# Minibinder variants against a Bacteroidota lactoylglutathione lyase

The binder covers a patch of lactoylglutathione lyase from Bacteroidota where a helix leads through a short loop into an exposed β-strand edge, with a second strand nearby. This surface offers backbone hydrogen bonds, acidic side chains and a few hydrophobic footholds.

Target sequence: MEFDRTGIILYTVAYKECVVFYEKILGLTKLFETTALTCFEFGGSYLMVELDTAQDGQKTAEERTRTCLRMNVPNVSALAEKLIAKDIVVDYQEHSWGTIAKFHDPDGNLCAFKDSKMFEAQISAFKKEHGH

Starting minibinder, 79 residues: VRDPNGRRRTRVPINVRDLEGNLLAKHILYFTEEARETLLRLFGAESPEDIPEAALRYVRARTRQIPPSLLRFDVRLEA

This is the structural model for those sequences.
């Protein structure tokens, strides 16, 4: 199957706070918006933030951690420092496979900055093993 | 340690090891004093003195690839 465009939709309780987080803190560009929905450009795909009118209460971050919004970046530590300076709690991790900084949006959704270099190295190693 | 805006921040280093003592991952939890309420909520801590234990629970719960019973975690609180 081939896709014309891919994206993720977040159904949020803290809608206005999430819109501010993605636009002003993370610096994402709005593609369009309505009263209860904002769509952002997201590394060649889209991230849609939508008000969840069906929710009666906020779930914990642990109940929402089955997914992670990943943003590959050339310098994880530099972007993590920017988040810390904006009072975002950051879990900065060093692994054998690379560096990742995990944090949460105002609705408790898990986000991460991942180093681009080690990610692209994994892709290249896989391609070489499969004949190219 | 001061951030670029001259504010104090806290680091909570947590090492993750296998049962043979090999270091598998290093976590450093970073937060400013202004982020205290967010951190207490995220970690489920009732007060600042509970942060090391709550941080350990947070990291342990998010170790996805290896069962936590096969890992050892240690925390070092930094001012």
């Amino acid at each position: 199957m081939e896709f014309d465009r891919t994206g993720i939709i977040l159904y949020t309780v803290a809608y206005k706070e999430c819109v501010v987080f993605y636009e002003k803190i993370l610096g994402l560009t709005k593609l369009f918006e309505t009263t209860a929905l904002t769509c952002f450009e997201f590394g060649g795909s889209y991230l849609m933030v939508e008000l969840d009118t069906a929710q009666d209460g906020q779930k914990t971050a642990e109940e929402r951690t089955r997914t992670c919004l990943r943003m590959n970046v050339p310098n994880v530590s530099a972007l993590a420092e920017k988040l810390i300076a904006k009072d975002i709690v950051v879990d900065y991790q060093e692994h054998s496979w690379g560096t990742i900084a995990k944090f949460h949006d105002p609705d408790g959704n898990l986000c991460a900055f991942k180093d681009s270099k080690m990610f692209e190295a994994q892709i290249s190693a896989f391609k070489k093993e499969h004949g190219h | 340690v001061r951030d670029p805006n001259g504010r104090r921040r806290t680091r909570v280093p947590i090492n993750v090891r296998d049962l043979e003592g090999n270091l598998l991952a290093k976590h450093i939890l970073y937060f400013t004093e202004e982020a205290r309420e967010t951190l207490l909520r995220l970690f489920g801590a009732e007060s600042p003195e509970d942060i090391p234990e709550a941080a350990l629970r947070y990291v342990r719960a998010r170790t996805r690839q290896i069962p936590p019973s096969l890992l050892r975690f240690d925390v070092r609180l930094e001012a």

All structures and binding outcomes here are computational estimates, and none has been measured.

In the starting model, the binder's third strand pairs with target Val90, Tyr92 and Glu94. Its first helix covers target Asp87 and Val89, its second helix reaches target His104, and arginines on its second strand form salt bridges with target Glu81 and Asp87. Each design mutates the running best, initially the starting binder, and is compared with it.

## 1. Leu39Phe

Leu39Phe, in the binder's first helix, comes out ahead in the prediction. Both leucine and phenylalanine rest against target Val89, and binder Phe43 now reaches that valine too. The larger ring plausibly completes a hydrophobic enclosure around it. This design becomes the running best.

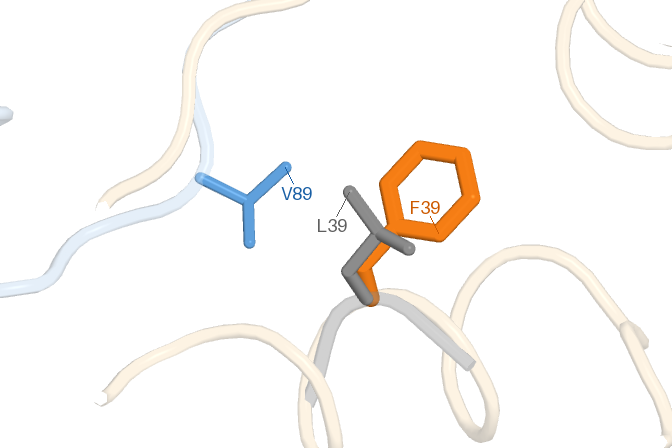
Leu39Phe beside target Val89, with the old side chain in gray, the new one in orange and the target in blue. Here and below, any dashes link polar atoms that lie close in one sampled model; the description keeps to bonds found in a majority of the models.

## 2. Lys26Gln

With Lys26Gln in the third strand, predicted binding is essentially unchanged. Either residue hydrogen-bonds to target Glu94 backbone to backbone, an interaction that needs no positive charge on the side chain. The running best keeps lysine.

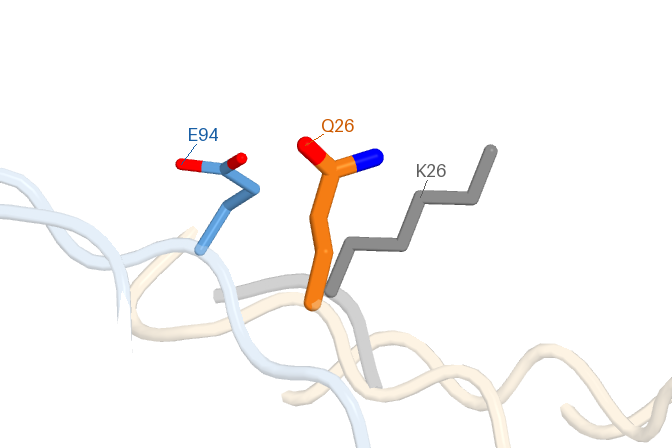
Lys26Gln next to target Glu94.

## 3. Thr38Trp

Thr38Trp, in the first helix, ranks about level with the running best. Threonine touches target Val89, whereas the much larger indole lies against target Pro106. One contact may simply offset the other, and the mutation is not kept.

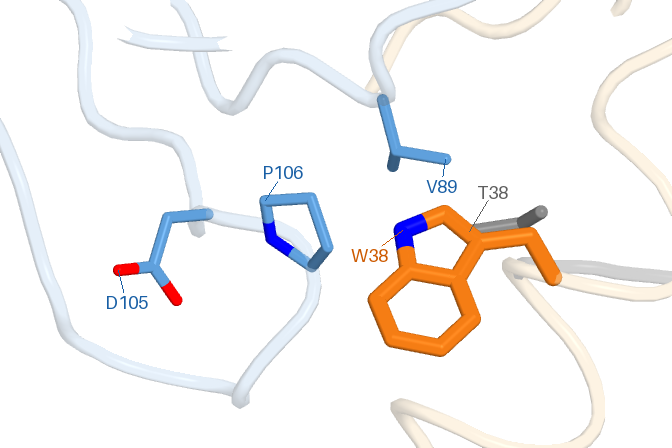
Thr38Trp with target Val89, Asp105 and Pro106.

## 4. Leu42Thr

A turn further along the helix, Leu42Thr leaves predicted affinity about where it was. Leucine leans on target His104 in the running best, while the shorter, polar threonine only grazes target Ala61. The leucine contact appears dispensable, but the running best stays as it is.

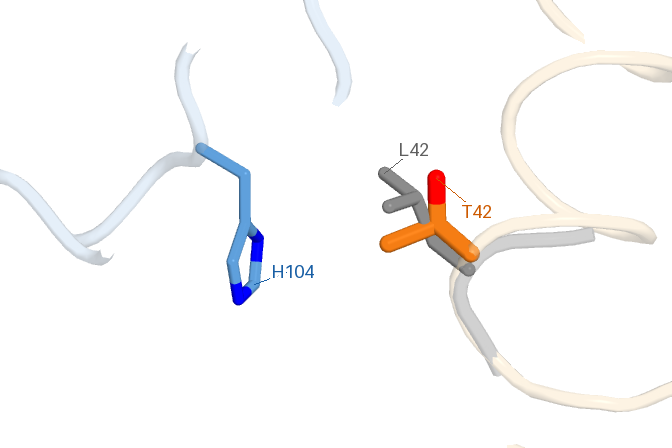
Leu42Thr near target His104.

## 5. Leu42Val

Leu42Val brings neither a predicted gain nor a loss. Valine remains hydrophobic but gives up target His104 and finds no consistent partner. Together with the threonine result, this suggests that position 42 contributes little. Leucine is retained.

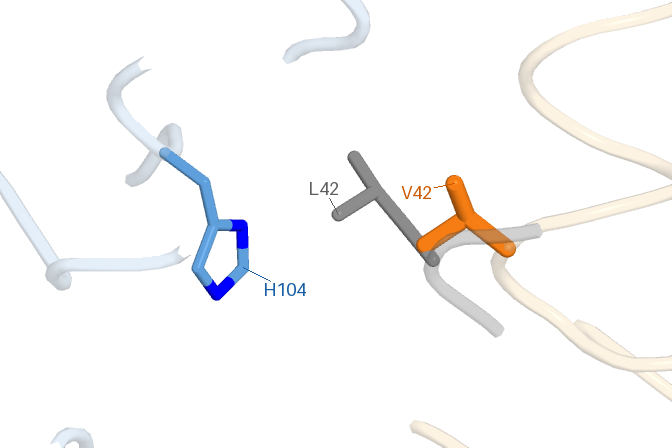
Leu42Val near target His104.

## 6. Phe31Trp and Tyr58Glu

Phe31Trp in the third strand, combined with Tyr58Glu in the second helix, ranks lower. Phenylalanine sits against target Val89, which tryptophan hardly reaches. In the running best, binder Tyr58 hydrogen-bonds to target Asp91 and lies against both it and His104; glutamate merely brushes the histidine.

The indole may fit poorly, and a carboxylate is an unlikely partner for an aspartate, but this design cannot separate the two effects. Both mutations are dropped.

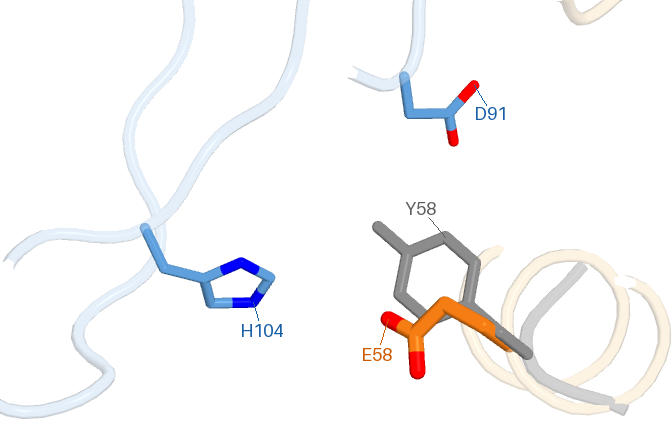
Tyr58Glu with target Asp91 and His104.

## 7. Lys26Asn and Leu29Ile

With Lys26Asn and Leu29Ile, both in the third strand, predicted binding is improved. The contacts do not explain why: position 26 keeps its backbone bond to target Glu94, and position 29 still touches target Asp91. The β-branched isoleucine might favor the strand conformation, although neither mutation can be credited alone. Both are carried forward.

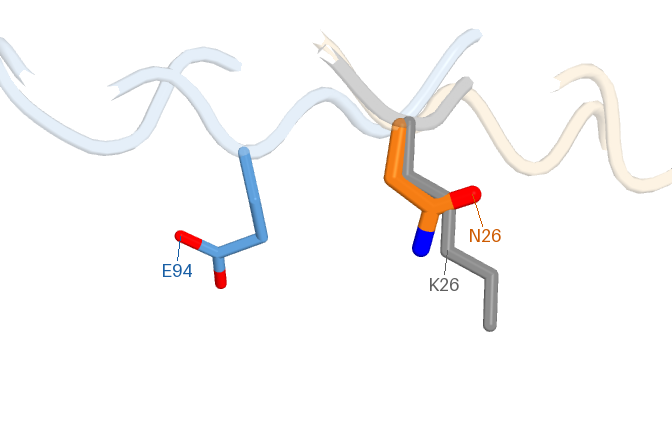
Lys26Asn next to target Glu94.

## 8. Tyr30Thr

Tyr30Thr, in the same strand, gives a predicted gain. Tyrosine contacts target Ile84 and Tyr92. Threonine loses the latter but preserves the Ile84 contact and the backbone hydrogen bond to target Val90. A compact, strand-favoring residue may suit this pairing better than a bulky ring. The mutation joins the running best.

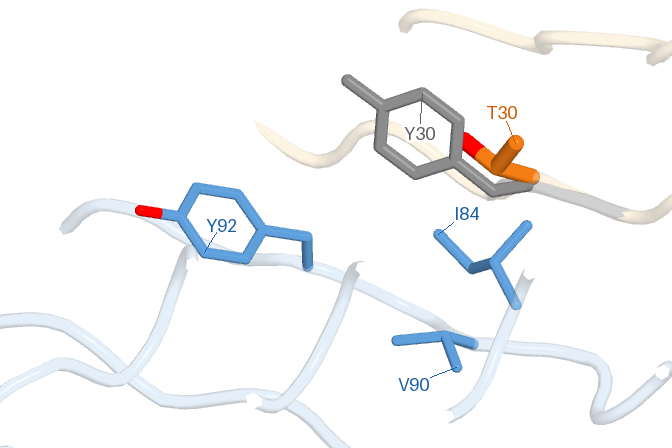
Tyr30Thr with target Ile84, Val90 and Tyr92.

## 9. Tyr58Lys

After Tyr58Lys in the second helix, predicted affinity is far lower. The tyrosine ring rests on target His104, whereas lysine makes no lasting contact. The binder also shifts, separating its Thr32 from target Ile84 and its Phe43 from target Val89. The ring probably helps brace the whole binder in a way that a flexible, charged chain cannot. Tyrosine stays.

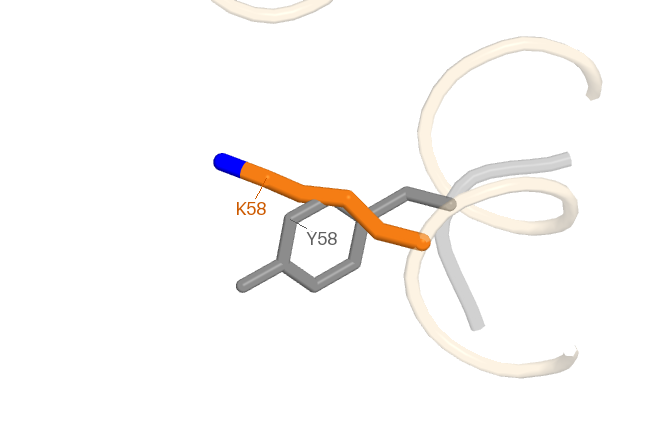
Tyr58Lys, with the old binder superimposed on the new pose and no target residue near enough to draw.

## 10. Ile28Thr and Glu34Gln

Ile28Thr in the third strand and Glu34Gln in the first helix together leave predicted binding about the same. Position 28 retains its backbone bond to target Tyr92. Glutamine still touches target Asp87 while removing a close pairing of negative charges, and binder Arg64 gains contact with target Asp52 and hydrogen bonding to Thr53. These apparently helpful changes yield no net advantage, and neither mutation is kept.

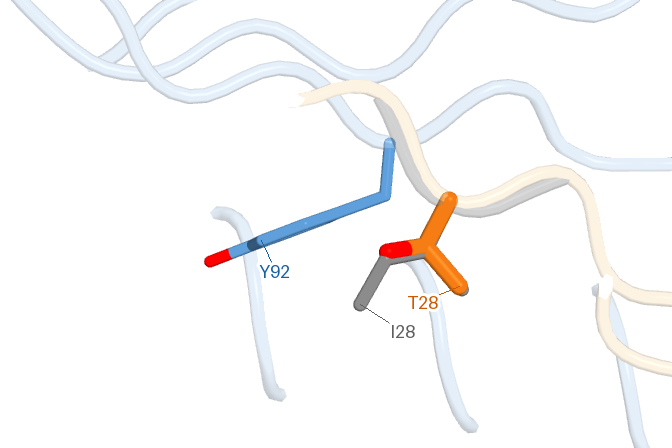
Ile28Thr beside target Tyr92, with the old binder overlaid on the new pose.

## 11. Ile28Thr

Ile28Thr alone ranks alongside the running best. The main-chain bond to target Tyr92 persists with either β-branched residue. This also makes it unlikely that the mutation masks a benefit from Glu34Gln in design 10. Isoleucine remains.

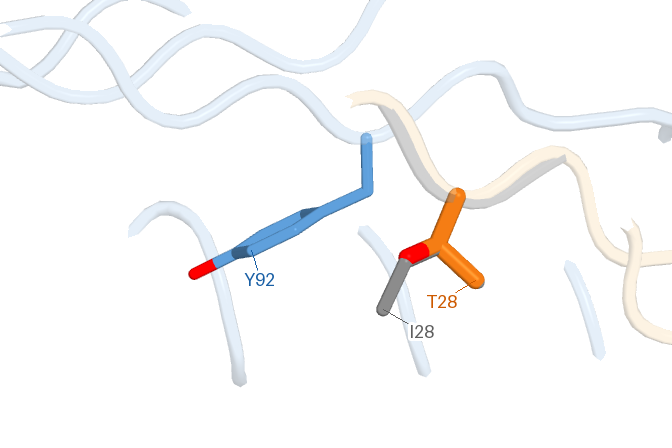
The single Ile28Thr mutation at target Tyr92, with the old binder aligned to the new pose.

## 12. His27Arg

His27Arg, in the third strand, makes no appreciable difference to predicted affinity. A hydrogen bond to target Asp91 becomes a salt bridge, contact with target Gln93 persists, and binder Arg64 adds a hydrogen bond to the backbone of target Thr65. The cost of desolvating and ordering arginine may cancel the added attraction. Histidine is retained.

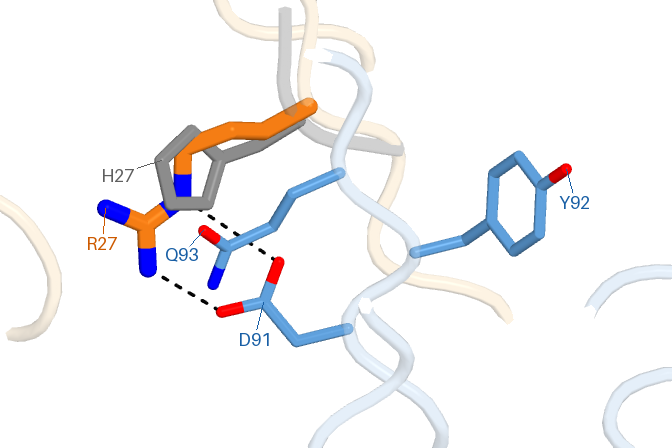
His27Arg with target Asp91, Tyr92 and Gln93, the old binder placed over the new pose.

## 13. Asn26Gln and Ile28Trp

The third-strand pair Asn26Gln and Ile28Trp comes out roughly even in the prediction. Backbone bonds to target Glu94 and Tyr92 survive, and tryptophan additionally lies across both residues. The extra coverage brings no evident benefit, consistent with these positions working mainly through their backbones. The pair is set aside.

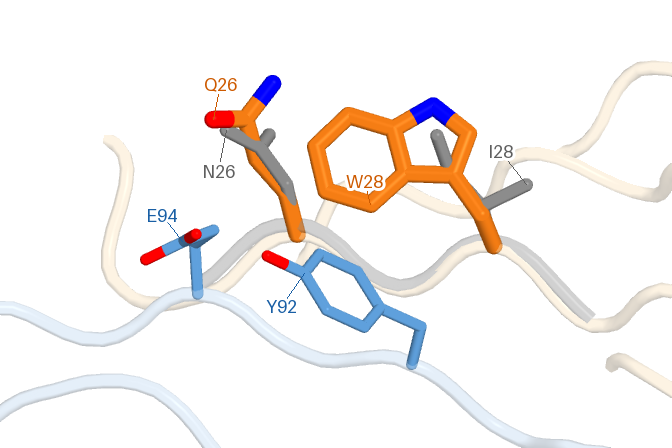
Ile28Trp and Asn26Gln opposite target Tyr92 and Glu94.

## 14. Arg7Lys

For Arg7Lys, in the second strand, predicted binding is effectively unchanged. Lysine reproduces both the salt bridge to target Asp87 and the hydrogen bond to the backbone of target Ala85. Either long, positive side chain seems adequate, and the running best keeps arginine.

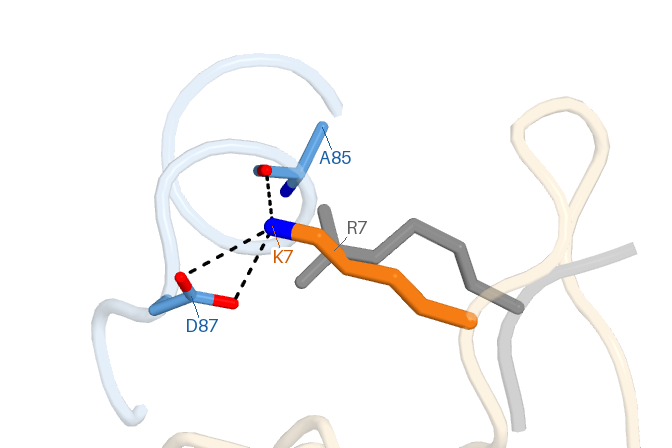
Arg7Lys with target Ala85 and Asp87.

## 15. Phe43Ala

Phe43Ala, in the first helix, ranks about the same as the running best. Removing the ring ends its contact with target Val89, while binder Tyr58 picks up target Asp91. That contact may compensate, or Phe43 may add little to the predicted gain in design 1. The mutation is not carried forward.

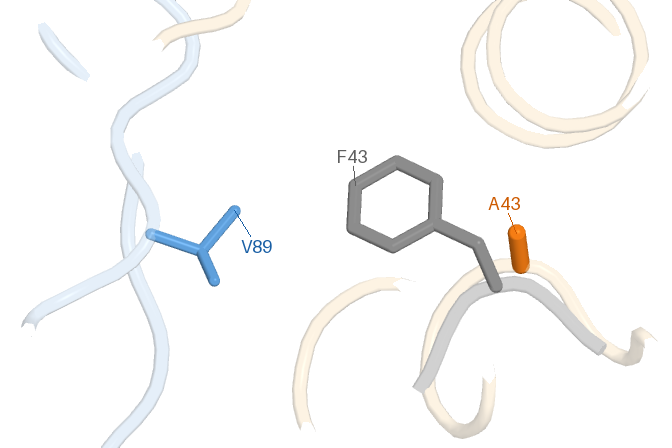
Phe43Ala near target Val89.

## 16. Ala35Val

Ala35Val, in the first helix, comes out behind in the prediction. Valine touches target Asp87 as alanine does, but binder Thr38 loses target Val89. The added bulk may nudge the helix off the target loop, and valine is also less suited to helices. Alanine stays.

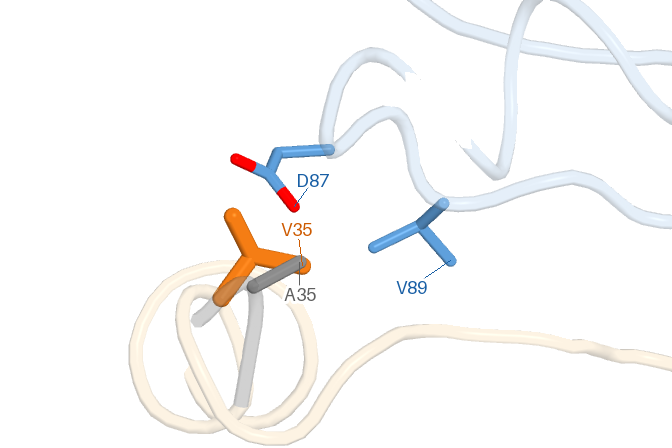
Ala35Val with target Asp87 and Val89.

## The overall best design

Design 8 is the overall best and ranks far higher than the start, with a confidently predicted interface. It carries Lys26Asn, Leu29Ile, Tyr30Thr and Leu39Phe.

Final sequence: VRDPNGRRRTRVPINVRDLEGNLLANHIITFTEEARETFLRLFGAESPEDIPEAALRYVRARTRQIPPSLLRFDVRLEA

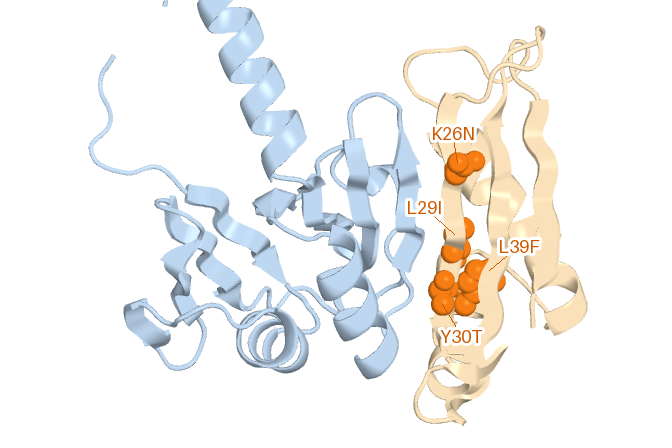
The final complex, with the target in pale blue, the binder in pale orange and side chains that differ from the start as orange spheres.

## What this target wants from a binder

The predictions favor a binder strand paired through positions 26, 28 and 30 with target Glu94, Tyr92 and Val90. Compact threonine is preferred to tyrosine at 30, and Asn26 with Ile29 is favored as a pair. Position 28 accepts quite different side chains.

Target Val89 is best served by a hydrophobic surround, with phenylalanine preferred to leucine at binder position 39 and a small alanine at 35. Binder Tyr58 against target His104 appears to steady the pose. A positive residue at binder position 7, arginine or lysine, complements target Asp87, while binder Arg9 meets target Glu81 but is never varied.

The predictions disfavor lysine at 58 most strongly, and also valine at 35 and the combination of Phe31Trp with Tyr58Glu. Extra bulk at 28 or 38, a salt bridge from 27, and smaller residues at 42 or 43 are tolerated but bring no predicted gain.